The binder covers a patch of the target, UniProt protein B1L550, where a helix lies beside an exposed stretch of strand, with loops on either side. Hydrophobic side chains occupy the middle of this surface, and charged ones surround them.

Target sequence: MRLPEELLERARDIHSEAPSHRIKLDRVGSFGLKVPVEFKGFLLLAEADVWVSLPEGRRGVDLSRQVEAIYELSNPPKDPFSLCREAAISLLEKLNYADSSGVSIRFDAPLQDGESLKYYGVEISSIASDEIINKIRVEILGMTACPCTAELIRAYKSSEIAATHTQRSLGILEVSTKAEHPDPDKLASIIERAMSSPLRTYTKRPDEGGLVIRSLSNARLAEDVVREMIHLFLEEFGHLPEDTHILAAVRSMESVHMHDIYAERSFSLDEIRKEISSH

Starting design, an 89-residue minibinder: SEFTVEAEINGVRIRIVVTVNGRQIRIVVTIERDGRRIRDQYVIVDPEKLANYLEMIERIIKLFGVDPEEVKRLIEEVRRMIEEILERL

This is the structural model for those sequences.
Amino acid sequence: MRLPEELLERARDIHSEAPSHRIKLDRVGSFGLKVPVEFKGFLLLAEADVWVSLPEGRRGVDLSRQVEAIYELSNPPKDPFSLCREAAISLLEKLNYADSSGVSIRFDAPLQDGESLKYYGVEISSIASDEIINKIRVEILGMTACPCTAELIRAYKSSEIAATHTQRSLGILEVSTKAEHPDPDKLASIIERAMSSPLRTYTKRPDEGGLVIRSLSNARLAEDVVREMIHLFLEEFGHLPEDTHILAAVRSMESVHMHDIYAERSFSLDEIRKEISSH
Amino acid sequence: SEFTVEAEINGVRIRIVVTVNGRQIRIVVTIERDGRRIRDQYVIVDPEKLANYLEMIERIIKLFGVDPEEVKRLIEEVRRMIEEILERL
Repeated sequence: MRLPEELLERARDIHSEAPSHRIKLDRVGSFGLKVPVEFKGFLLLAEADVWVSLPEGRRGVDLSRQVEAIYELSNPPKDPFSLCREAAISLLEKLNYADSSGVSIRFDAPLQDGESLKYYGVEISSIASDEIINKIRVEILGMTACPCTAELIRAYKSSEIAATHTQRSLGILEVSTKAEHPDPDKLASIIERAMSSPLRTYTKRPDEGGLVIRSLSNARLAEDVVREMIHLFLEEFGHLPEDTHILAAVRSMESVHMHDIYAERSFSLDEIRKEISSH
Repeated sequence: SEFTVEAEINGVRIRIVVTVNGRQIRIVVTIERDGRRIRDQYVIVDPEKLANYLEMIERIIKLFGVDPEEVKRLIEEVRRMIEEILERL
């Protein structure tokens, strides 16, 4: 049943009132919205968060306008990067009392894997104020092979046996920039190329043997996977603004241990360039 | 090379600054209405993708409820100027 619209004339507009405690809020939003997106020809279900800042003189946010802003732009479904950026700007325009707005969109991205697909995690955000800041986080699994054990086994048999432990490792690239979001497939490719070998959805025995041999031939410490990710990132995305911030990390689920190994480096583009040029 | 295109459409001021350095194109869009200013930036390293970026910029400006035909003409003017510079390279 729908309530009579005449009641709107008699009810207080609670949201437009001044609050009893005049304290501004940084993020007031609607979180966990389901939105459709189109990514590389796939229709995907994504999860979105939307928010705005709230000045000290305004009691509440028009939450229906927040939800409306992103849903209007999501029909028909479109690419999540356009949706994210446009929704953040639309929020700031529609809710003109806010100093800033933000949108986050999370989805699993398909990636071609021979005759099938595999998936990697993507979270993007856009924060709009007098500047637009775009952030992307990509997570993808790969295979790593331990070079320390490989060297020990080599010394034991003088290279008659090539063996070491291999494991799944989660690679992470996170980029925050004033330019457009980097291509997530390129970020995922950087992570996979830094690993000892990519993971496959499935393999037959000859192909599985090849992956293991590849990983043994490309054994890397978690620390060196992170260094390689940074090197490859700079080759592909060194054109981004100098104040672009990057986090590169690996969490390795070591097959011979009860615990994980973690390596991480965060930096800005101007910082890392000075560091590299000093050597 | 650098150029600026400015317009005012339905009370919305739009300033587009384009810098072309070799094959890299930097576009900075500033949209201002009622004292609020939003600055957005694009760095294009593949000129074949220029049309996609300009389409995104057009959609962003249209979010401000301005005349879509005037926005289209503004974006087409920017496109022509960029293409002219690239042809000289």

All structures and outcomes described here are computed predictions, and none comes from an experiment.

The binder's fourth strand pairs with the target backbone at D130 and I132, while its first helix rests against target E86 and I89. Each variant is built from the best design so far, the incumbent, and compared with it.

The first variant is Q41R, on the binder's fourth strand, where the glutamine has a backbone hydrogen bond to target R85. The modelled interaction stays about the same, so the starting design remains. Arginine forms a salt bridge with target E131 but also approaches the positive target K178, and the two effects may cancel.

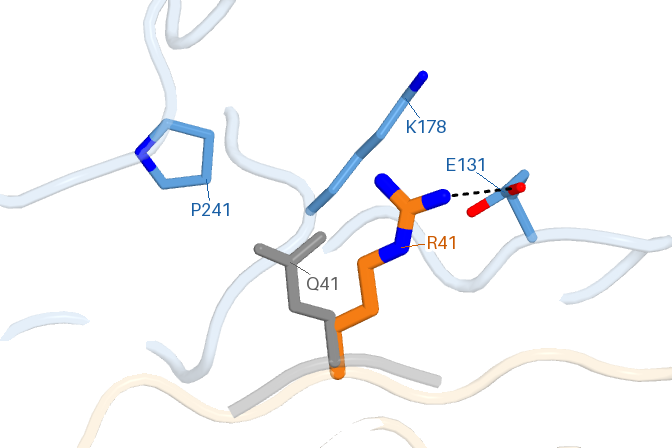
Q41R with target E131, K178 and P241, showing the old side chain in gray, the new one in orange and target residues in blue. The close-ups each come from a single predicted structure, whose polar contacts are dashed; some don't hold up in repeat predictions, and the text doesn't count them.

Next door, Y42G removes a ring that lies against target R85. This makes little difference to the modelled interaction and is not kept. Glycine only grazes the target, but new contacts elsewhere may compensate, including salt bridges from binder R37 and K49 to target D130 and D183, respectively.

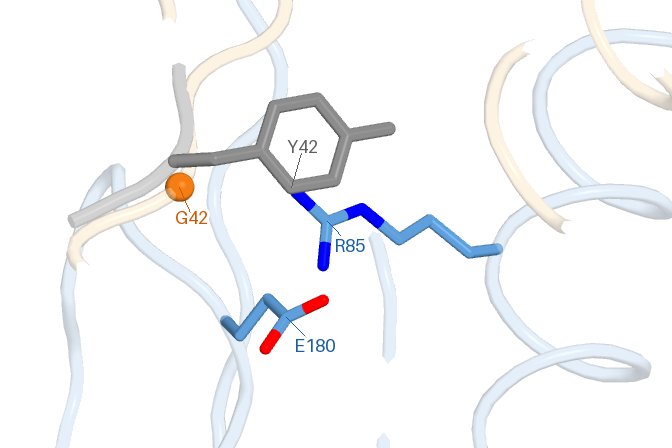
Y42G with target R85 and E180.

V43H replaces a valine on the same strand that touches target H239 and has a backbone hydrogen bond to target E180. Again the modelled interaction holds steady, and valine stays. Histidine keeps that bond and leans on target A179 and P241 instead, apparently an even trade.

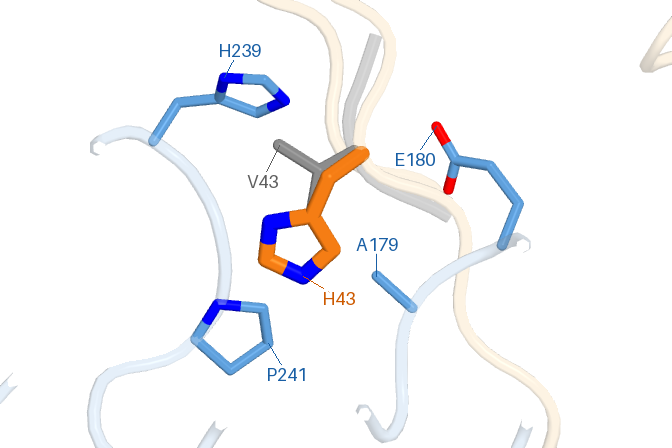
V43H with target A179, E180, H239 and P241.

Q41M returns to the glutamine whose backbone bonds to target R85. The modelled interaction gets stronger, and this variant becomes the incumbent. Methionine makes the same backbone bond, so the contacts do not explain the gain.

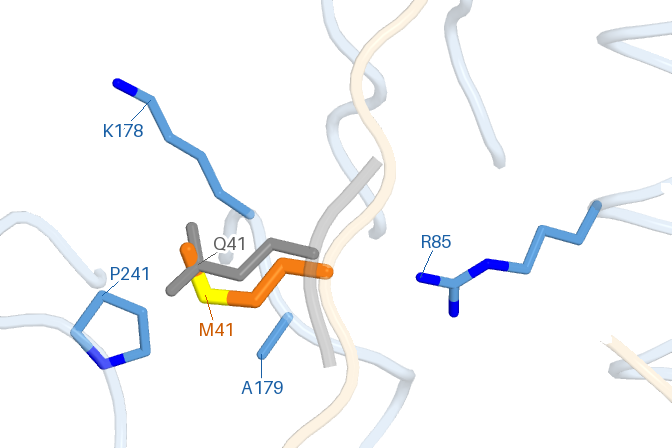
Q41M with target R85, K178, A179 and P241.

On the binder's first helix, M56D puts a short acidic side chain in place of a methionine resting on target S82. With the modelled interaction essentially unchanged, the incumbent stands. Aspartate scarcely reaches the serine, which suggests that the methionine's contact contributes little.

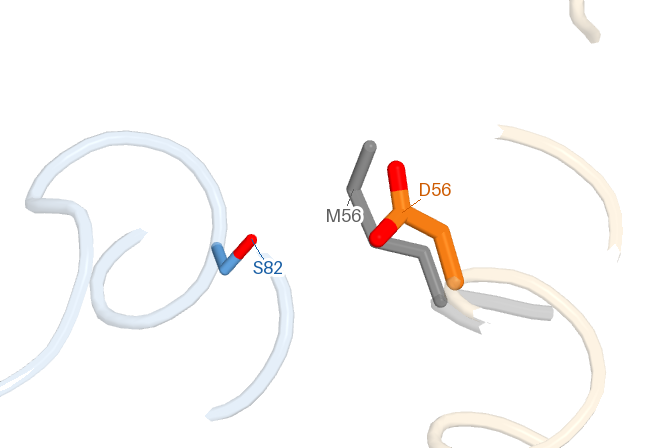
M56D with target S82.

Y42G is now tried alongside binder M41, again removing the ring from target R85. This time the modelled interaction gets far weaker, and tyrosine is retained. The binder cannot be placed reliably, leaving no new contacts to interpret. Since the two Y42G variants differ only at position 41, tolerance for glycine appears to depend on its neighbour: a substitution that is harmless in one background can be costly in another.

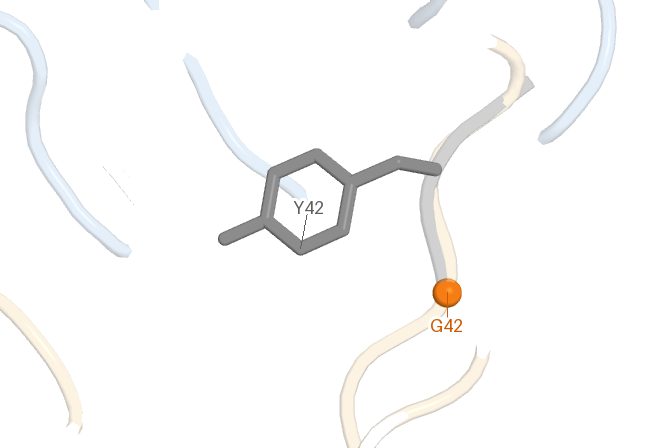
Y42G in the binder carrying M41.

M56E swaps the methionine against target S82 for glutamate. The result is a stronger modelled interaction, and E56 joins M41 in the incumbent. Glutamate hydrogen-bonds to target S82 and fits against target E86 despite their shared charge, while binder I60 gains contact with target R85. Being one carbon longer than aspartate probably lets it reach the serine.

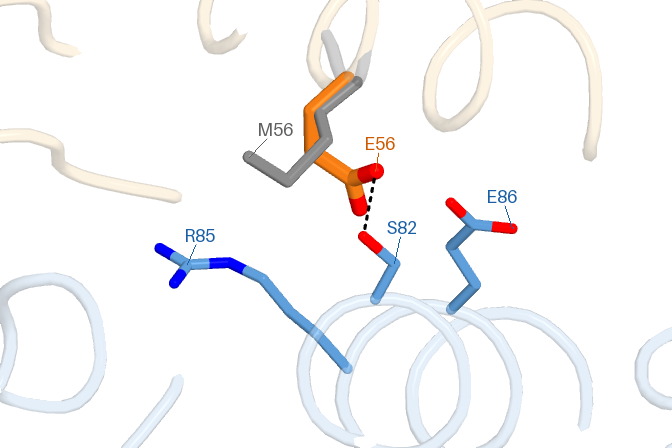
M56E with target S82, R85 and E86.

R33Y/M41Y/L63Y introduces three tyrosines. Beforehand, R33 on the binder's third strand forms a salt bridge with target E93, binder M41 has its backbone bond to target R85, and L63 on the binder's helix touches target E86, I89 and S90. The modelled interaction weakens sharply, and the set is dropped. No dependable binding arrangement emerges. Lost charge pairing or crowding by the rings could be responsible, but no single substitution can be blamed.

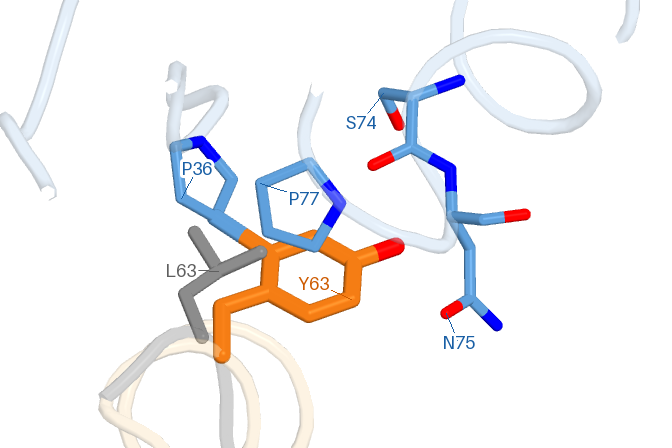
L63Y with target P36, S74, N75 and P77.

R39S/F64K alters both the strand residue that pairs with target D130 and I132 and a helix phenylalanine lying on target I89 and E93. A much weaker modelled interaction follows, so neither is kept. The binder's position becomes uncertain, and either substitution, or both, could be the cause.

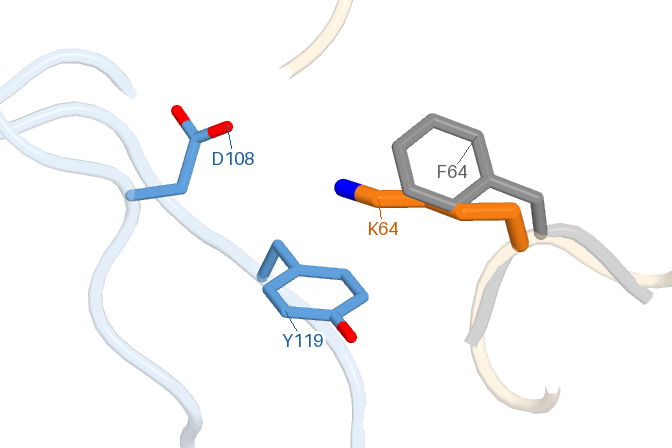
F64K with target D108 and Y119.

F64S changes only the phenylalanine, taking its ring away from target I89 and E93. That is enough to make the modelled interaction far weaker, and the incumbent holds. There is no trustworthy complex to inspect, but a small polar serine plausibly cannot cover the hydrophobic isoleucine as the ring does.

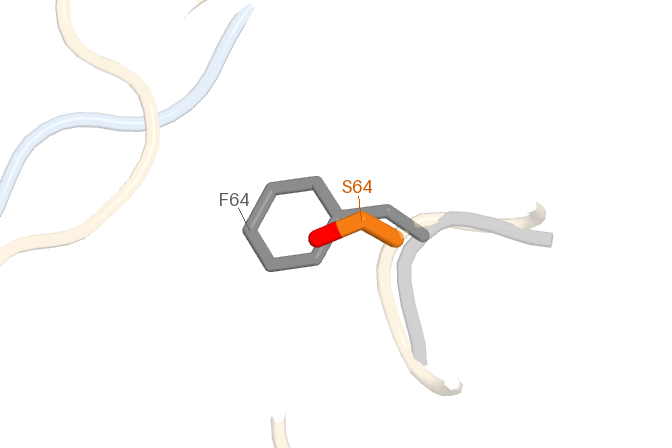
F64S on the binder's first helix.

R39H changes only the arginine paired with the backbone of target D130 and I132. Here too the modelled interaction weakens greatly, with no settled placement, and arginine stays. Histidine could in principle make the same backbone bonds, so these contacts do not account for the loss. Arginine's charge may suit the acidic surroundings, given its salt bridge to target E131 in the starting design.

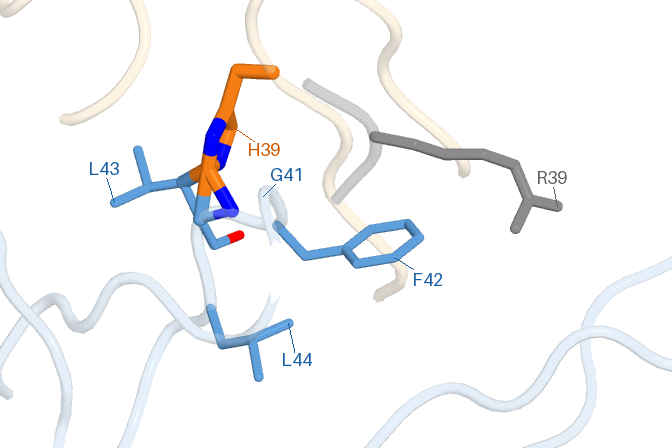
R39H with target G41, F42, L43 and L44.

M41L exchanges one hydrophobic side chain for another at the position whose backbone bonds to target R85. The modelled interaction becomes far weaker, and methionine remains. Without a credible placement the reason is uncertain, though branched leucine may fit poorly where unbranched glutamine, arginine and methionine are all tolerated.

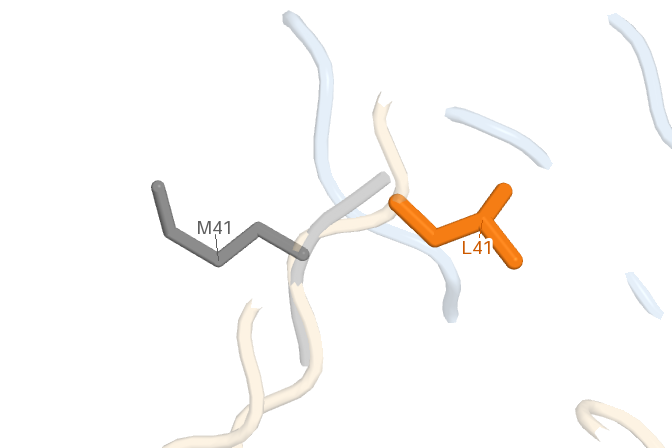
M41L on the binder's fourth strand.

Q24E/R33K/D40F spans two binder strands. On the third, Q24 only brushes target H239 and R33 pairs with target E93; on the fourth, D40 forms a salt bridge with target R85 and touches target I132. Together they strengthen the modelled interaction, and all three enter the incumbent.

Binder E24 remains peripheral, K33 preserves the salt bridge, and F40 lies against target I89 and I132. Target R85 loses its contacts with binder positions 40 to 42 and pairs with binder E56 instead, while binder M41 and Y42 now meet target P241 and E180, respectively. Covering two isoleucines with a ring while the target arginine finds another partner is a plausible explanation, although no variant isolates D40F.

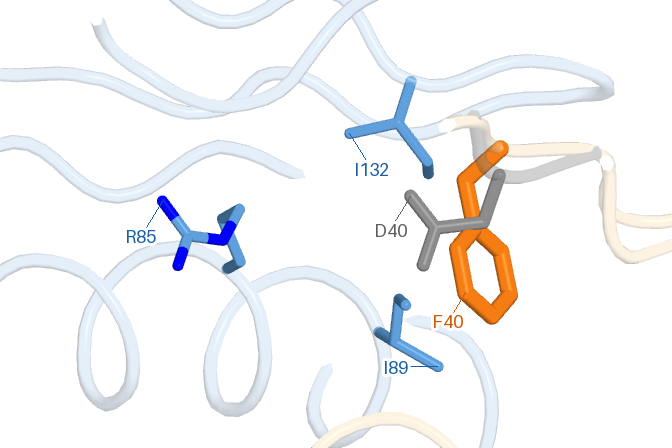
D40F with target R85, I89 and I132.

R59H replaces an arginine on the binder's helix that forms a salt bridge with target E86 but sits near the positive target K78. The modelled interaction gets slightly weaker, so arginine is kept. Histidine avoids the like-charge contact and hydrogen-bonds to target E86, which perhaps falls just short of replacing the salt bridge.

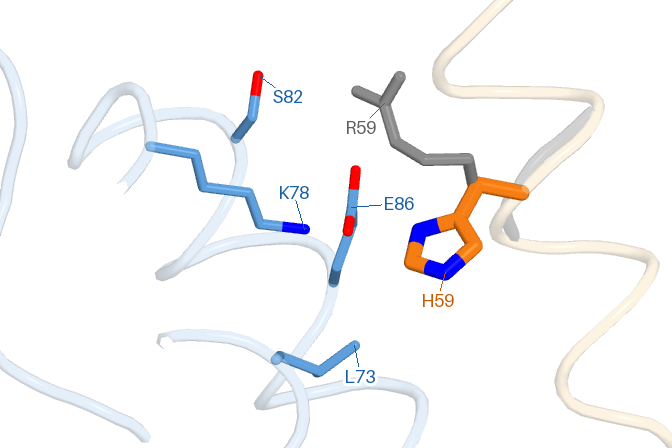
R59H with target L73, K78, S82 and E86.

The best design overall carries Q24E/R33K/D40F/Q41M/M56E, and its modelled interaction is far stronger than that of the start, with a confidently predicted interface.

Final sequence: SEFTVEAEINGVRIRIVVTVNGREIRIVVTIEKDGRRIRFMYVIVDPEKLANYLEEIERIIKLFGVDPEEVKRLIEEVRRMIEEILERL

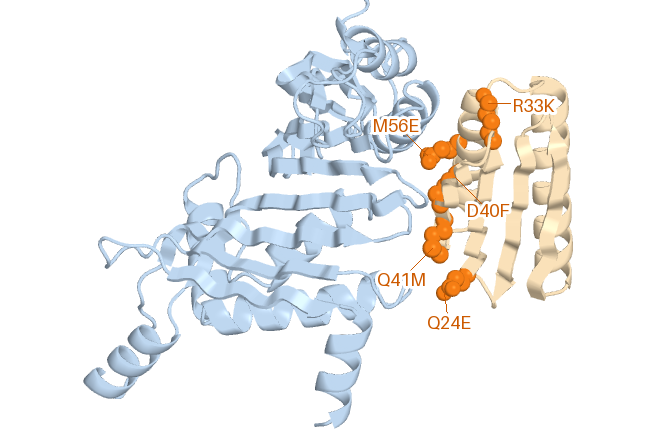
The final complex, with the target in pale blue, the binder in pale orange and side chains that differ from the start as orange spheres.

For this target, the predictions favor a binder strand that pairs with target D130 and I132, with arginine at binder position 39 and with binder R36 bonding to the backbone of target L92, N96 and A98. They also favor hydrophobic cover over target I89, L92 and I132, supplied here by binder I38, F40, I60 and F64. Further along the binder strand, flexible methionine is preferred at 41, with tyrosine beside it at 42.

Around this core, the predictions favor long, charged binder side chains: glutamate at 56 for target S82 and R85, arginine at 59 for target E86, and lysine or arginine at 33 for target E93. The binder substitutions to avoid are serine at 64, histidine at 39, leucine at 41, glycine at 42 when M41 is present, and tyrosines together at 33, 41 and 63.